The target is a thioesterase from Cyanophyceae.

Target sequence: MRETWFIYPVQVYPQDTDYAGVAWHGSYIHWLERARVAWLQGRGLNFSDLVAAGCDLPVVDVAIRYYKPIFLGEEILVKARPRPRQGVRLVWDYELTRQAERVCTATVALAPLERSTGKLYRRLPDLLAQVLDA

Starting nanobody, numbered sequentially along the chain: QVQLQESGGGLVQPGGSLRLSCAASGFTVSDYYMYWVRQAPGEGREWVSVIFPNSDNTYYADSVKGRFTIARDNVKNTLYLLMDSLKSDDTAVYYCAALEVGRGPLILIFHWGQGTQVTVSS

None of these binders has been made or tested, and all structures and binding effects are predictions.

We begin with Gly104→Gln and Phe110→Asn in the binder's CDR3 loop. Gly104 grazes target Arg34, while Phe110 rests against target Phe6, Ala38, Gln41 and Gly42. Introduced together, the changes lower predicted affinity, so the starting design remains our reference, the best so far. No reliable pose emerges, but a small polar amide plausibly cannot replace the ring's packing.

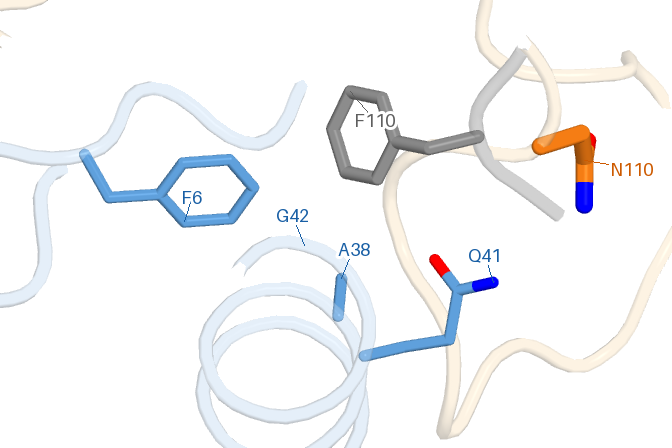
Phe110→Asn, overlaid on the reference pose, with the old side chain gray, the new one orange, and target Phe6, Ala38, Gln41 and Gly42 blue. Throughout, dashed lines are the polar contacts of just the one model drawn; the text follows the consensus of the predictions, so the two can differ.

Next come Pro105→Ser and Leu108→Gln, also in CDR3. Pro105 touches target His30, and Leu108 sits among target Tyr8, Arg34, Val37 and Ala38. If both changes are introduced, binding is expected to weaken. The pose is uncertain, though lost nonpolar contact is a reasonable explanation.

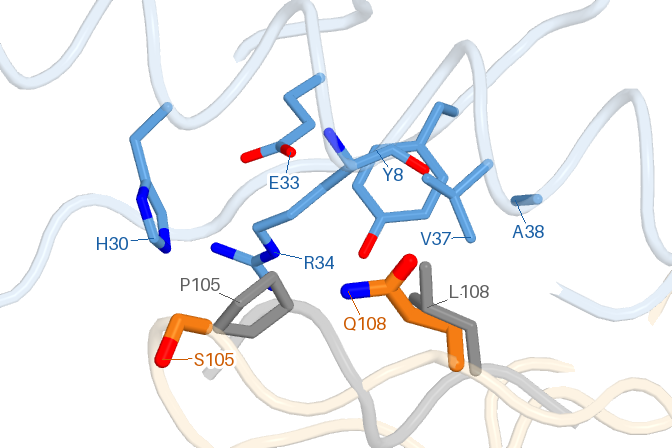
Leu108→Gln and Pro105→Ser near target Tyr8, His30, Arg34 and Val37.

Tyr33→Gly removes a CDR1 ring from target Pro9, while Gly102→Gln alters a CDR3 residue that skims target Arg34. This variant is predicted to bind far more tightly and becomes the reference. Neither new residue holds a steady contact. Elsewhere, binder Tyr35, Val50 and Pro53 gain packing against target Phe6, Ile7 and Pro9, respectively, and binder Leu106 leaves target Phe47. The binder may settle better along the target's strand, but neither change can be credited alone.

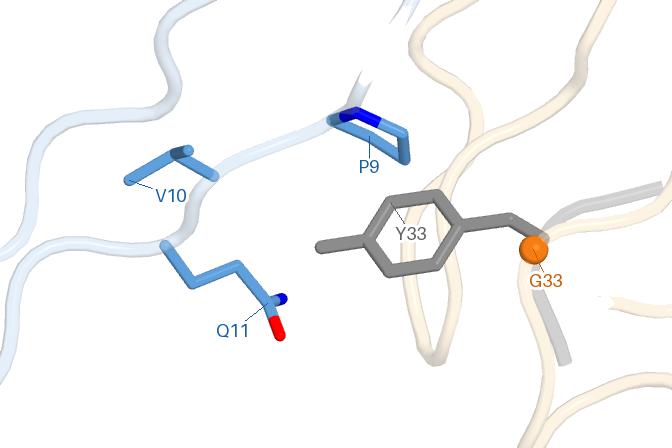
Tyr33→Gly beside target Pro9, Val10 and Gln11.

Now take Val50→Ile in CDR2 with Leu108→Tyr. Val50 meets target Ile7, and Leu108 meets the target helix at Arg34, Val37 and Ala38. As modeled, the pair appears to impair binding severely. Ile50 shifts to target Pro9. Tyr108 adds contact with target Tyr8 and a backbone hydrogen bond to target Gln41, while binder Phe110 loses its own bond there. Extra bulk may displace neighbors even as it adds contacts.

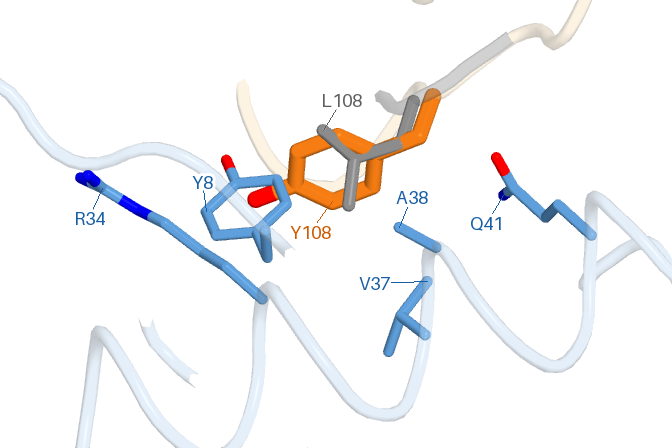
Leu108→Tyr among target Tyr8, Arg34, Val37, Ala38 and Gln41.

Phe52→Gln and Phe110→Lys replace two rings. Phe52, in CDR2, covers target Pro9, Glu75, Ile76 and Leu77, and Phe110 covers target Phe6, Ala38 and Gly42. Together they give a much lower predicted affinity. The binder cannot be placed confidently, perhaps because flexible polar side chains suit these largely nonpolar patches poorly.

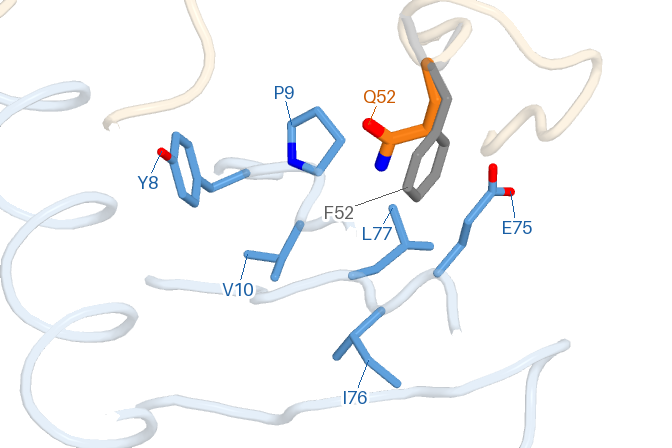
Phe52→Gln, overlaid on the reference pose, near target Pro9, Glu75, Ile76 and Leu77.

Consider Ser30→Asn in CDR1 and Val101→Ala in CDR3. Ser30 has no lasting target contact, and Val101 only brushes target Tyr8. If both changes are made, predicted binding improves, and this variant becomes the reference. Asn30 also lacks steady contact, and Ala101 just reaches target Arg34, so the contacts do not explain the gain.

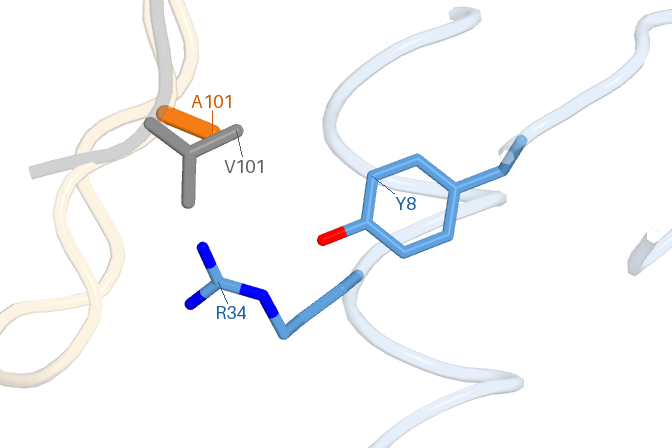
Val101→Ala near target Tyr8 and Arg34.

Leu106→Asn is paired with Phe110→Asn. Leu106 lies on target Glu33 and Val37, and Phe110 supplements its packing with a backbone hydrogen bond to target Gln41. The variant is computed to be far looser than the reference. Neither asparagine keeps a steady contact, and binder Leu108 loses target Arg34. New packing elsewhere apparently cannot make up for uncovering the helix.

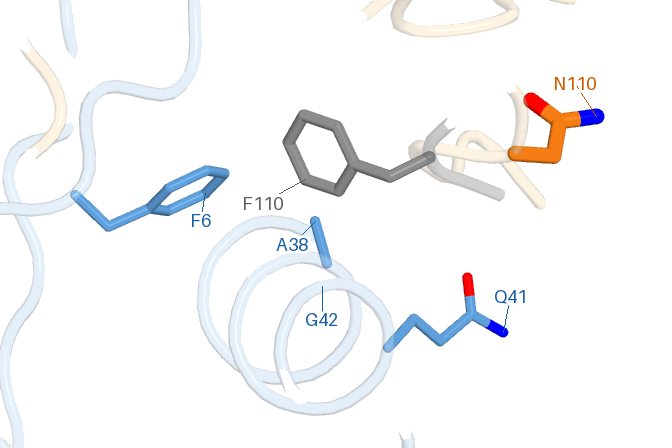
Phe110→Asn beside target Phe6, Ala38, Gln41 and Gly42.

Ala101→Leu enlarges the residue grazing target Arg34, and Leu108→Ile reshapes the one on target Arg34, Val37 and Ala38. The modeled pair appears to impair binding. Leu101 reaches target Tyr8 and Ile108 keeps the same partners, but binder Arg45, in the framework, loses its backbone hydrogen bond to target Thr4. A small change in seating may be responsible.

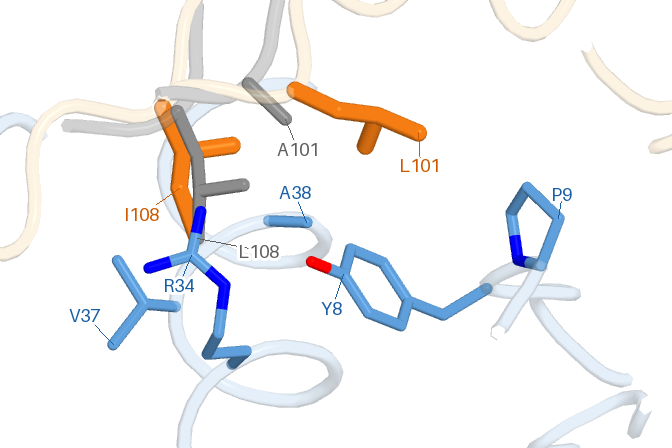
Leu108→Ile and Ala101→Leu near target Tyr8, Arg34, Val37 and Ala38.

Turn to Tyr59→Ala and Ile107→Leu. Tyr59, in CDR2, touches target Ile7, Leu77 and Lys79, whereas Ile107 has no steady partner. Introduced into the binder, the changes leave predicted affinity about the same and are not kept. Ala59 still meets target Ile7 and Leu77, and binder Val50 gains target Pro9, suggesting that the ring is dispensable here.

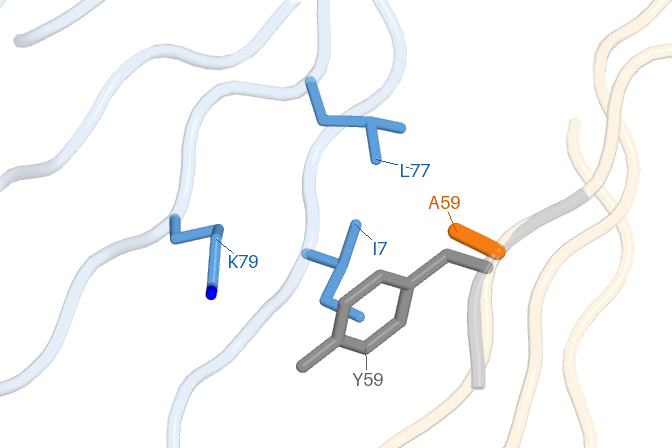
Tyr59→Ala beside target Ile7, Leu77 and Lys79.

Phe52→His and Phe110→Asp revisit the rings lying over target Pro9 and Leu77 and over target Phe6 and Ala38, respectively. If both are introduced, binding is predicted to weaken sharply. There is no trustworthy pose, but placing a carboxylate against a nonpolar patch is likely to be costly.

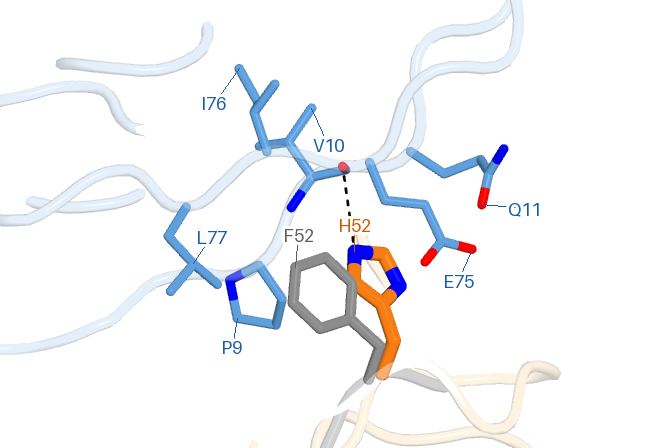
Phe52→His near target Pro9, Gln11, Glu75 and Leu77.

Phe52→Ser and Phe110→Arg take the same rings off the same patches. The prediction is a much looser binder. Ser52 hydrogen-bonds to target Glu75, and Arg110 leans on target Gln41. The pose shifts, with binder Arg45 trading its bonds to target Thr4 and Gly42 for one to target Arg43. These new contacts seem a poor substitute for aromatic packing.

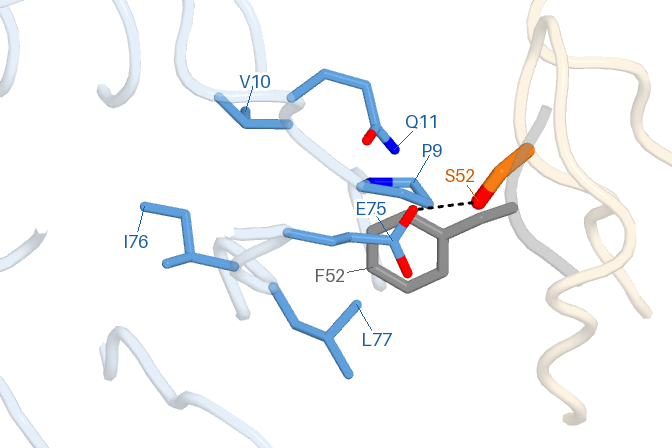
Phe52→Ser near target Pro9, Gln11, Glu75 and Leu77.

Pro53→Lys and Asn57→Gly both fall in CDR2. Pro53 touches target Pro9 and makes a backbone hydrogen bond to target Gln11, while Asn57 hydrogen-bonds to target Glu75. In the model, this pair appears to impair binding. Lys53 keeps the backbone bond but not the packing, and Gly57 scarcely reaches Glu75. Losing the asparagine's hydrogen bond is one plausible cause.

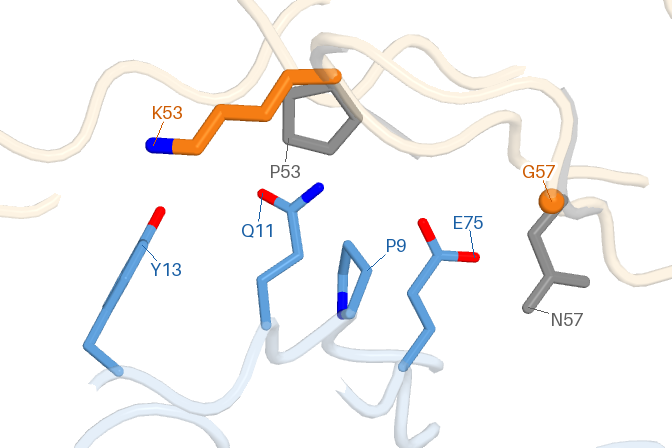
Pro53→Lys and Asn57→Gly near target Pro9, Gln11, Tyr13 and Glu75.

Pro53→Lys now accompanies Gly33→Tyr. Pro53 contacts target Pro9 and Gln11, while Gly33 has no steady partner. Together the changes improve predicted affinity, giving a new reference. Tyr33 lies against target Pro9 and Gln11 and hydrogen-bonds to the latter, Lys53 keeps the backbone bond, and binder Arg103 gains target Tyr13. Tyrosine may take over the packing that proline gives up. Notice that its earlier removal was also part of an improvement, so either its value depends on its neighbors or that gain owed more to Gln102.

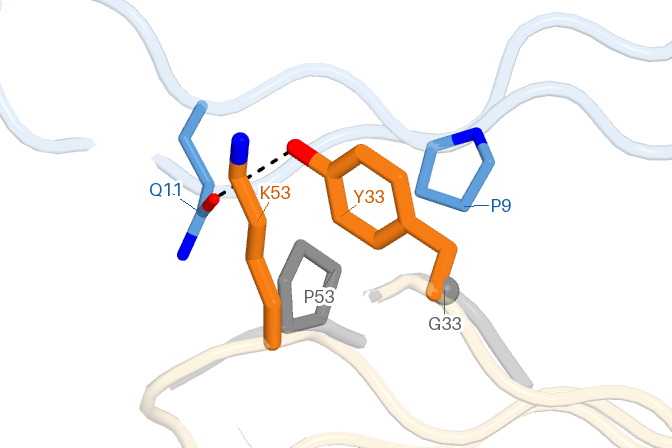
Pro53→Lys and Gly33→Tyr beside target Pro9 and Gln11.

Val50→Ala trims a side chain on target Ile7 and Pro9, and Leu108→Trp enlarges one among target Tyr8, Arg34, Val37 and Ala38. If both are introduced, binding is expected to weaken greatly. The pose is unresolved, though the indole may be too large for the leucine's site.

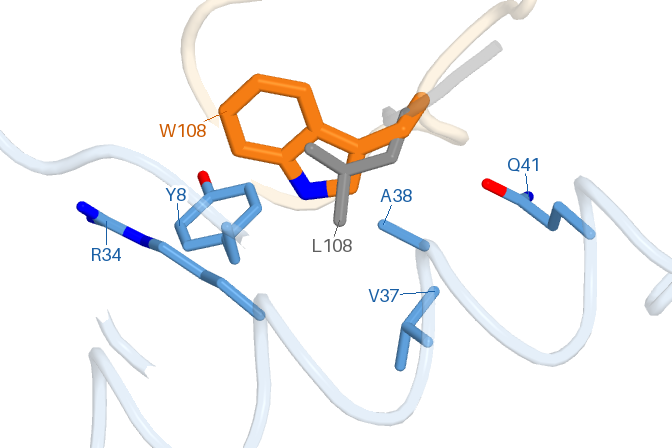
Leu108→Trp among target Tyr8, Arg34, Val37, Ala38 and Gln41.

Leu99→Trp and Pro105→Leu alter CDR3, where Leu99 touches target Tyr8 and Pro105 makes a backbone hydrogen bond to target Arg34. This variant is predicted to be far looser than the reference. Without a dependable pose, we can only suspect crowding or a loss of the loop shape that proline supports.

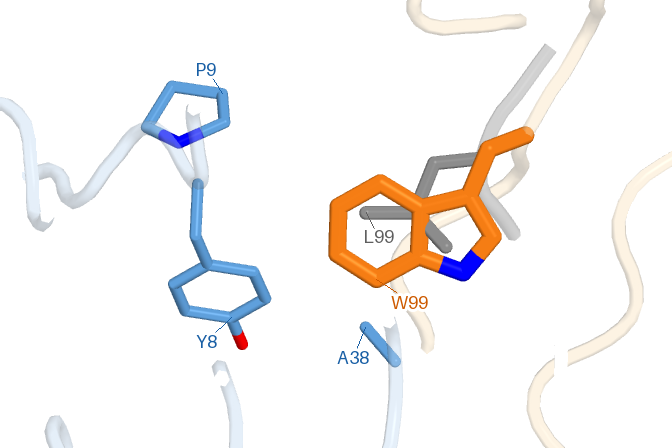
Leu99→Trp near target Tyr8, Pro9 and Ala38.

Val50→Tyr enlarges the residue on target Ile7 and Pro9, while Leu108→Val shortens the one between target Tyr8 and the helix. As modeled, the pair appears to impair binding strongly. No clear pose results, but tyrosine may crowd the strand while valine falls short of the helix.

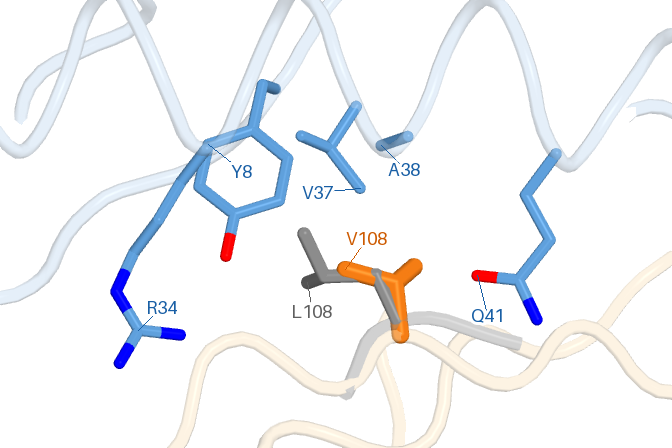
Leu108→Val among target Tyr8, Arg34, Val37, Ala38 and Gln41.

The best design overall carries Ser30→Asn, Pro53→Lys, Val101→Ala and Gly102→Gln, with Tyr33 restored. It is predicted to bind far better than the starting nanobody, and its interface is modeled confidently.

Final sequence: QVQLQESGGGLVQPGGSLRLSCAASGFTVNDYYMYWVRQAPGEGREWVSVIFKNSDNTYYADSVKGRFTIARDNVKNTLYLLMDSLKSDDTAVYYCAALEAQRGPLILIFHWGQGTQVTVSS

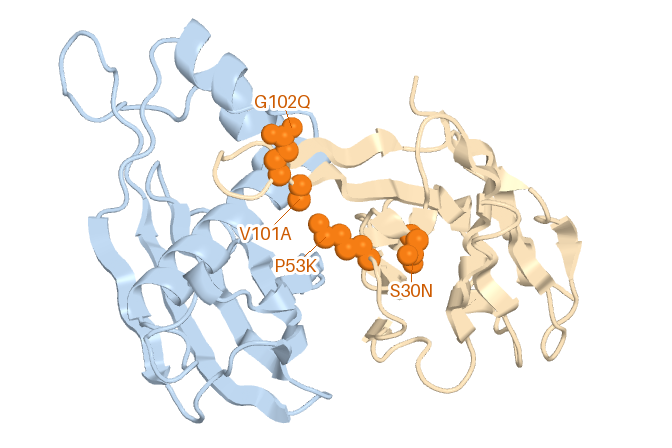
The final complex, with the target pale blue, the binder pale orange, and side chains that differ from the start as orange spheres.

The predictions favor a binder that covers the target's strands and adjoining helix with well-fitted nonpolar side chains. That means phenylalanine at binder positions 52 and 110, leucine at 99, 106 and 108, and valine at 50. Polar contacts surround this core: binder Tyr33 and Lys53 bond to target Gln11, binder Ser55 and Asn57 to target Glu75, and the backbone at binder Gln102 and Pro105 to target Arg34. Binder Arg103 adds a salt bridge to target Asp16.

Binder positions 59 and 107 appear tolerant. The predictions disfavor polar or charged replacements at 52, 106, 108 and 110, extra bulk at 50 and 99, and reshaping Leu108. Because every variant carries a pair of changes, each single-position preference remains an inference.